Reading a minibinder interface on an Immunity protein 35 domain

The surface this binder covers is mostly loops, rich in aromatic and other nonpolar side chains. A stretch of glycine and proline runs through the middle and offers bare backbone for hydrogen bonds. Around it lie a patch of phenylalanine, leucine and tyrosine, an exposed methionine, and a loop carrying a phenylalanine followed by prolines. The target is an Immunity protein 35 domain-containing protein from Streptosporangiales, and the sequence used may be just one domain of it.

Target sequence: MDIKHARTLAERYLTENSPPSRPTALFEDDLVEDHGWCFVFPWNTARYVETRNMADIIGPGFGPIVVVKKSGETWMMSGFPPPEQQLSAYAASHGISDEGGA

Starting minibinder, 91 residues: MSEKLKEIEELVEKVASMGIPIIKKDKKDIARKLFEKMQEGNPDVQEALDLLIEMLKILKEILDAGGPTDEQMARIRELFERFVEVVEKLQ

In silico complex, binder last:
Amino acid sequence: MDIKHARTLAERYLTENSPPSRPTALFEDDLVEDHGWCFVFPWNTARYVETRNMADIIGPGFGPIVVVKKSGETWMMSGFPPPEQQLSAYAASHGISDEGGA
Amino acid sequence: MSEKLKEIEELVEKVASMGIPIIKKDKKDIARKLFEKMQEGNPDVQEALDLLIEMLKILKEILDAGGPTDEQMARIRELFERFVEVVEKLQ
Repeated sequence: MDIKHARTLAERYLTENSPPSRPTALFEDDLVEDHGWCFVFPWNTARYVETRNMADIIGPGFGPIVVVKKSGETWMMSGFPPPEQQLSAYAASHGISDEGGA
Repeated sequence: MSEKLKEIEELVEKVASMGIPIIKKDKKDIARKLFEKMQEGNPDVQEALDLLIEMLKILKEILDAGGPTDEQMARIRELFERFVEVVEKLQ
């Protein structure tokens, strides 16, 4: 799937998994990471995305949102361990290699 | 000059690497603000740096243990909130 479709899935996931008291948003598409088999969407409070004021930064313990290109599976990474380790573990446990034969 | 700024940039980066979703440009902007206020002689900058250093010590403990405890995460959140308060008061 392309980044626009994946962004729609990531936005839906973020909205469904955010408390109504703290609006959230994805950052711009140019900050999205393409890992071949998935996209990784950074996000924060909607206010931080707009204002970039550090008082609006969401606190520790949150990770970016992953969208798997083939399946559309979507989830928020944990704040620990580092995101690359989390992605590698998911790929290994699901038989994912470089998508389409690297 | 670039030496001290780089030290502050590295400190911010290391702390942010543990589940604080701050984009790269904003990490640099935070570090630059701290450096500029330090050069102006603002006494509150050292408190901000001490908070980052304390958070980094806890992050190193988490890495050595292979994961955080609830107490460690609560402490990091508290320190981060205080860090934000201190930095926001820097004019």

The structures and binding outcomes described here are all computer predictions, with nothing measured in the lab.

The binder lays a loop, Met18 to Ile23, across the site, where its Gly19 makes backbone hydrogen bonds with target Gly61, Phe62 and Gly79. Binder helix 2 meets target Tyr48 and Arg52, helix 3 meets target Phe80, and helix 4 runs along the target loop from Met54 to Pro60. Each variant makes one edit to the binder and is compared with the reference, the best design so far.

Binding with D26W is predicted to worsen. In the starting design, Asp26 on helix 2 hydrogen-bonds to target Tyr48 and rests against both that ring and Arg52. Tryptophan removes the carboxylate and adds considerable bulk, which may be hard to accommodate. The variant cannot be placed reliably on the target, however, so its contacts are unknown.

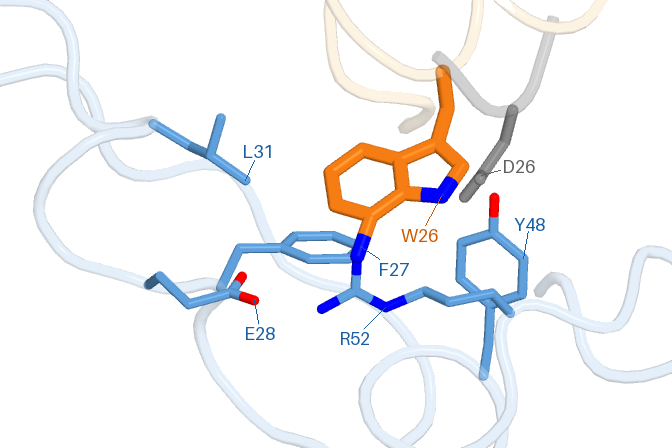
D26W, with the old side chain in gray, the new one in orange, and target residues including Phe27, Tyr48 and Arg52 in blue. Dashes in these pictures mark polar contacts in a single prediction; the text follows the consensus of the predictions, so the two can differ.

The sequence containing I23P is predicted to bind far more tightly. Ile23 in the binder loop touches target Phe27 and Leu31, and proline keeps both while adding Pro42. Nearby, binder Pro21 trades its hydrogen bond to target Asn44 for a backbone-to-backbone bond with Trp43, and settles against Trp43 and Gly63 as loop contacts with target Ile57 and Ile58 drop away. Proline restricts the backbone, so it plausibly holds the loop in a shape that suits this surface. I23P is carried forward as the reference.

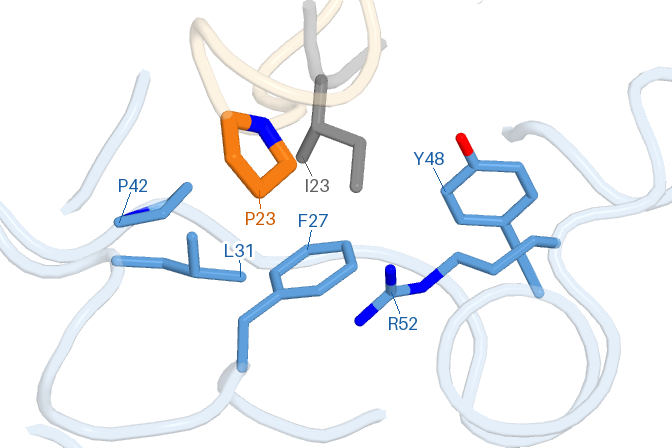
I23P beside target Phe27, Leu31 and Pro42.

In the modelling, P21S appears to compromise binding. Binder Pro21 nestles among target Trp43, Phe62, Gly63 and Pro64. Serine makes hydrogen bonds with Trp43 and Asn44 but no longer touches Phe62 or Gly63, and binder Pro23 loses target Pro42. The polar contacts seem a poor exchange for the fit and stiffness of the ring.

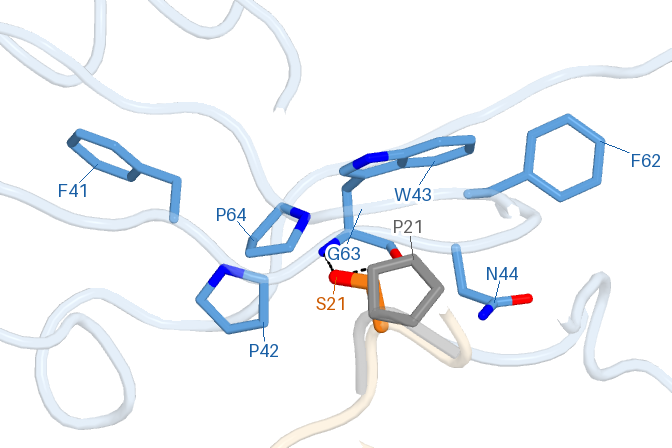
P21S among target Trp43, Asn44, Phe62, Gly63 and Pro64.

Consider D26E, which is expected to leave binding about the same. In the current reference, binder Asp26 has a salt bridge to target Arg52 as well as its hydrogen bond to Tyr48. Glutamate, one carbon longer, preserves both, which probably explains the tie. The reference keeps aspartate.

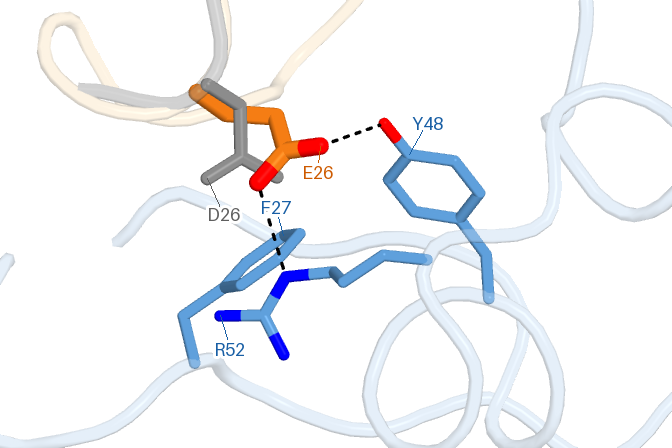
D26E with target Phe27, Tyr48 and Arg52.

Predicted binding with I20V holds. Ile20 in the binder loop leans on target Pro60, while the smaller valine touches Ile57 and Gly59 too. Meanwhile helix 4 gives up contacts with target Met54 and Ala55. The gains and losses may cancel, and the edit is not kept.

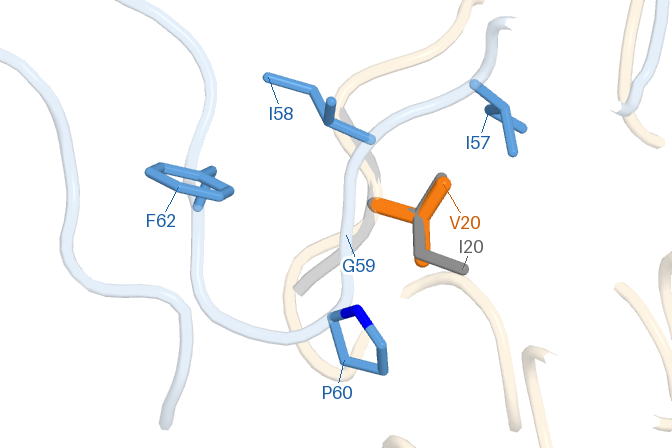
I20V next to target Ile57, Gly59 and Pro60.

The sequence containing E88I binds with about the same computed tightness. Glu88 on helix 4 only grazes target Ala55 in the reference. Isoleucine sits more fully against it, but binder Phe83 and Val84 lose their respective contacts with target Met54 and Ala55. A nonpolar side chain seems to offer no net benefit at this edge, and Glu88 stays.

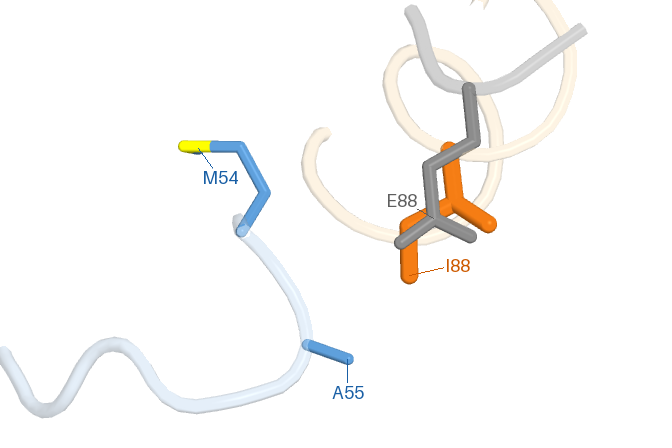
E88I near target Met54 and Ala55.

By the calculation, M73W appears to weaken binding. Met73 on helix 4 lies against target Pro60, and tryptophan keeps that contact while reaching Gly61. The contacts do not explain the decline, though a rigid indole may fit less comfortably than flexible methionine.

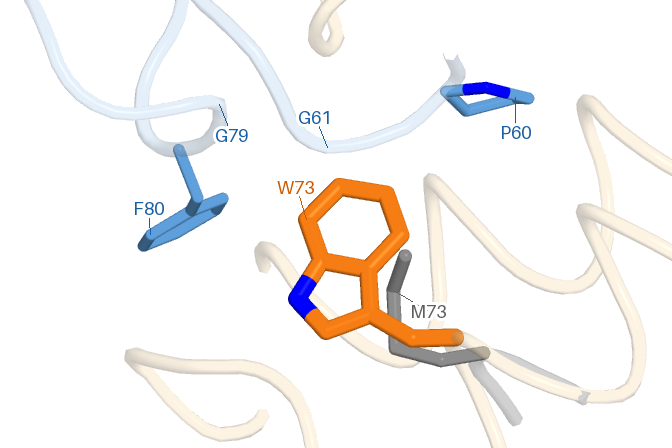
M73W with target Pro60, Gly61, Gly79 and Phe80.

Consider P23V, which makes predicted binding much worse. Valine still touches target Phe27 and Leu31 but loses Pro42, and binder Pro21 switches its hydrogen bond from target Trp43 back to Asn44. This essentially reverses the changes seen with I23P. Two branched side chains now give the same loop arrangement, supporting the idea that proline matters for the shape it imposes.

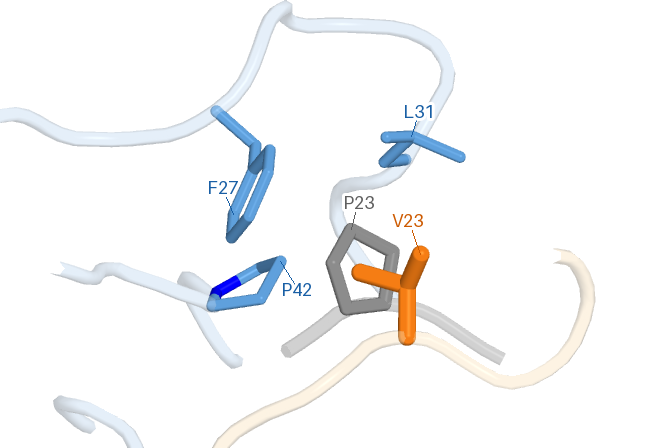
P23V alongside target Phe27, Leu31 and Pro42.

Binding with D26V is predicted to improve. The binder gives up its hydrogen bond to target Tyr48 and its salt bridge to Arg52, and valine lies against the rings of target Phe27 and Tyr48. Binder Ile20 also gains a backbone hydrogen bond with target Phe62. Exposed polar pairs must compete with water, so a compact nonpolar group may be worth more beside these aromatics. The reference becomes I23P/D26V.

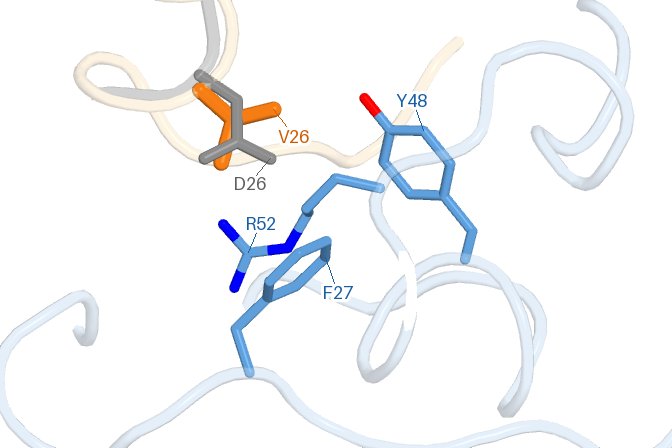
D26V beside target Phe27, Tyr48 and Arg52.

The sequence containing L63Y is expected to bind more loosely. Leu63 on helix 3 touches target Phe80, and tyrosine extends that reach to Pro82 and Gln85. The contacts give no clear reason for the loss, but they do show that a wider footprint need not be a better one.

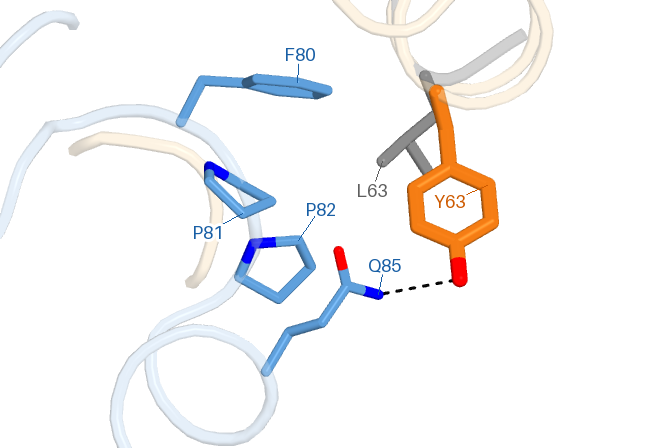
L63Y with target Phe80, Pro81, Pro82 and Gln85.

In the prediction, R77S appears to be neutral. Arg77 on helix 4 only brushes target Pro60, as does serine. The long, charged side chain seems to contribute little to the interface, and the reference is unchanged.

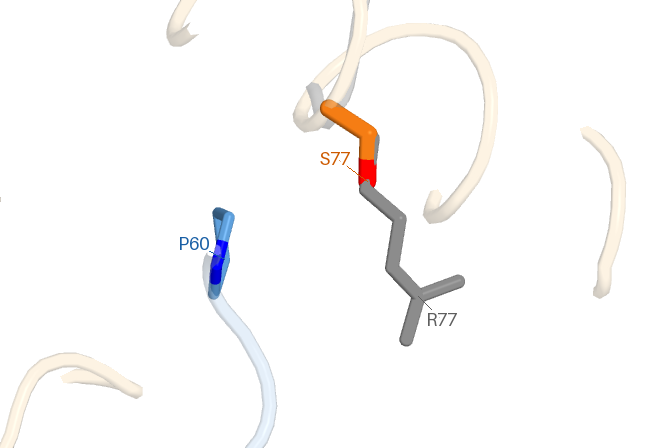
R77S near target Pro60.

Take P21Y, which sharply worsens modelled binding. Tyrosine finds a hydrogen bond to target Glu33 and touches Pro42, Pro64 and Pro83, but it forfeits proline's backbone bond with Trp43 and its seat on Trp43, Phe62 and Gly63. The bond between binder Ile20 and target Phe62 goes too. With both serine and tyrosine falling short, the loop appears to depend on proline here.

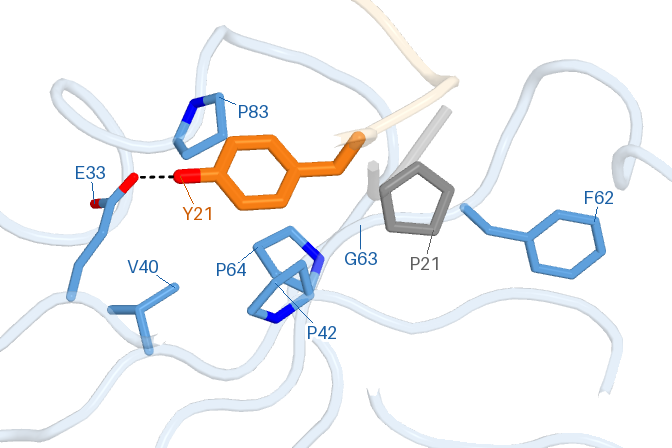
P21Y among target Glu33, Pro42, Phe62, Pro64 and Pro83.

Computed binding with F80L worsens. The binder's own Phe80, on helix 4, spreads across target Ile57, Gly59 and Pro60, whereas leucine scarcely reaches Gly59. Binder Ile20 also loses its hold on target Pro60 and Phe62. Glycine leaves the backbone exposed, and a broad, flat ring probably covers it better than a shorter, branched group.

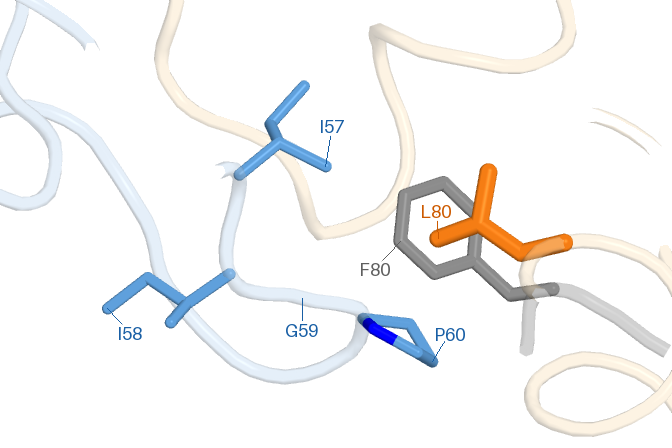
Binder edit F80L with target Ile57, Ile58, Gly59 and Pro60.

The sequence containing V26F is predicted to bind far more loosely. Phenylalanine retains valine's contacts with target Phe27 and Tyr48 and adds Leu31 and Arg52, while binder Ile22 shifts from target Phe27 to Tyr48. Together with the tryptophan result, this suggests that a large ring at position 26 crowds the patch and disturbs the neighboring binder loop.

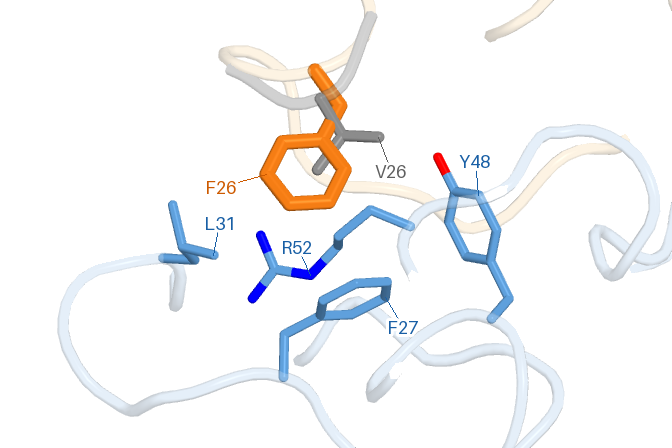
V26F amid target Phe27, Leu31, Tyr48 and Arg52.

According to the modelling, I76L appears to boost binding. Ile76 on helix 4 rests on target Pro60, while leucine only skims target Pro60 and Phe80, so its own contacts do not account for the gain. Around it, binder Leu59 and Met73 both gain contact with target Phe80, although binder Ile20 loses target Pro60. Moving the side chain's branch point may let its neighbors close around that target ring. The reference becomes I23P/D26V/I76L.

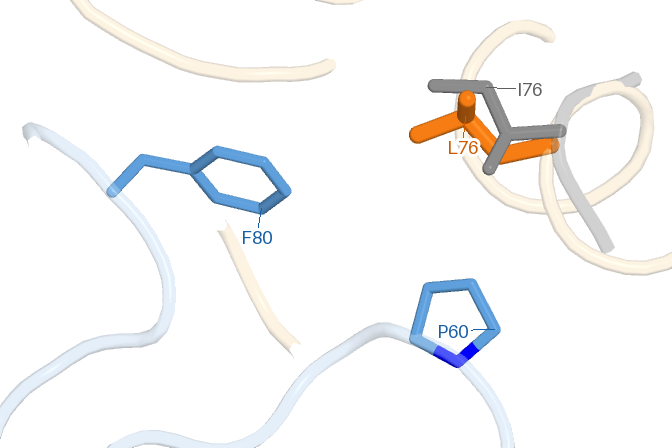
I76L with target Pro60 and Phe80.

Consider R77Y, which is expected to weaken binding. Where binder Arg77 hardly meets the target, tyrosine lies on Gly59 and Pro60 and hydrogen-bonds to the Pro60 backbone. These contacts look favorable and leave the outcome unexplained. A position that tolerates trimming to serine does not necessarily accept a ring.

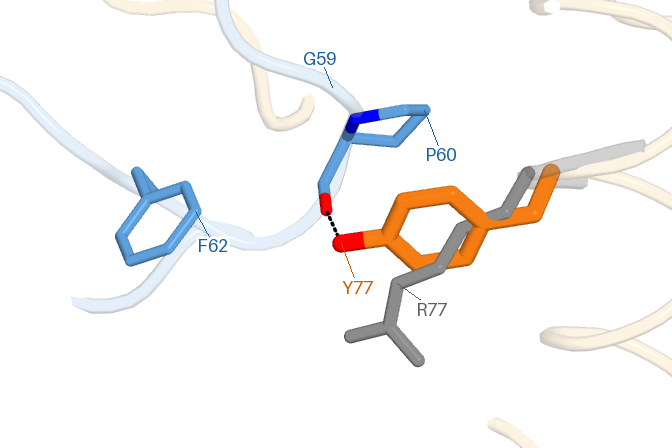
R77Y next to target Gly59, Pro60 and Phe62.

Predicted binding with L59I worsens. Leu59 on helix 3 touches target Phe80, but isoleucine makes no lasting contact with the target. Binder Met73 also loses that ring, though Leu63 picks it up, and the backbone bond from binder Ile20 to target Phe62 disappears. The two side chains are the same size, so shape is the likely cause.

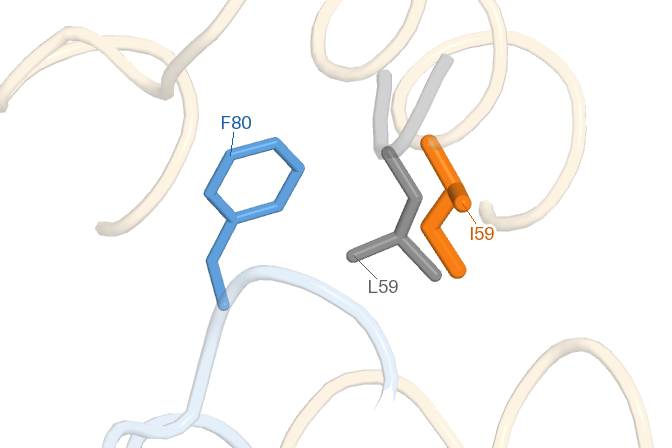
L59I near target Phe80.

The sequence containing M73I is computed to bind more loosely. Binder Met73 spans target Pro60 and Phe80, and isoleucine keeps steady contact with neither. A new hydrogen bond from binder Arg77 to the target Pro60 backbone apparently does not compensate. Since tryptophan also fares worse here, the position seems to suit a long, slender, flexible side chain.

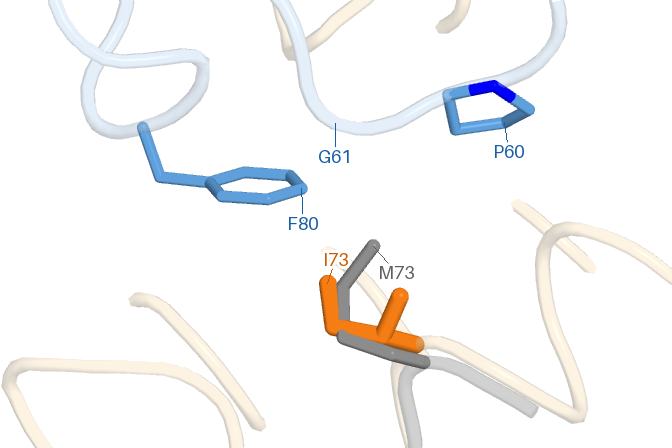
M73I with target Pro60, Gly61 and Phe80.

The best design overall is I23P/D26V/I76L. It is predicted to bind far better than the start, and its interface is modelled with confidence.

Final sequence: MSEKLKEIEELVEKVASMGIPIPKKVKKDIARKLFEKMQEGNPDVQEALDLLIEMLKILKEILDAGGPTDEQMARLRELFERFVEVVEKLQ

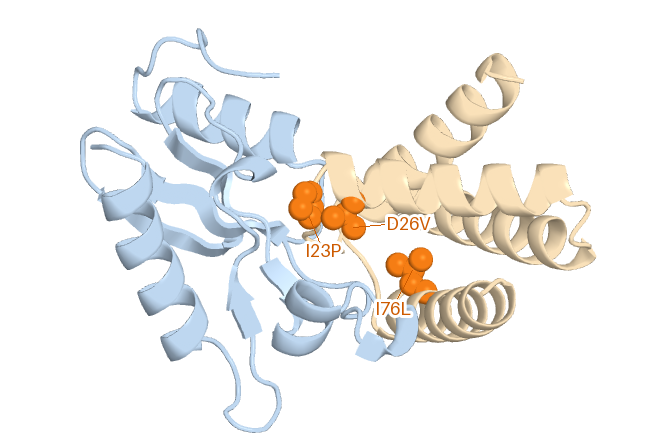
The final complex, with the target in pale blue, the binder in pale orange, and the side chains changed by I23P/D26V/I76L as orange spheres.

The predictions favor, above all, a binder loop shaped to pair with this target's backbone. Binder Gly19 bonds with target Gly61, Phe62 and Gly79, binder Ile20 with Phe62, and binder Pro21 with Trp43. Proline is preferred at both 21 and 23, while position 20 accepts isoleucine or valine. At binder position 26, facing target Tyr48, compact nonpolar valine does better than an acidic side chain.

On the helices, the predictions favor phenylalanine at binder position 80 to cover target Ile57, Gly59 and Pro60, along with leucine at 59, methionine at 73 and leucine at 76 around target Phe80. Binder positions 77 and 88 can lose their charge to serine and isoleucine, respectively, with little predicted effect. The changes to avoid are replacing either loop proline, putting isoleucine at 59 or 73, shrinking binder Phe80 to leucine, and introducing large aromatics at 21, 26, 63, 73 or 77, even where they touch more of the target.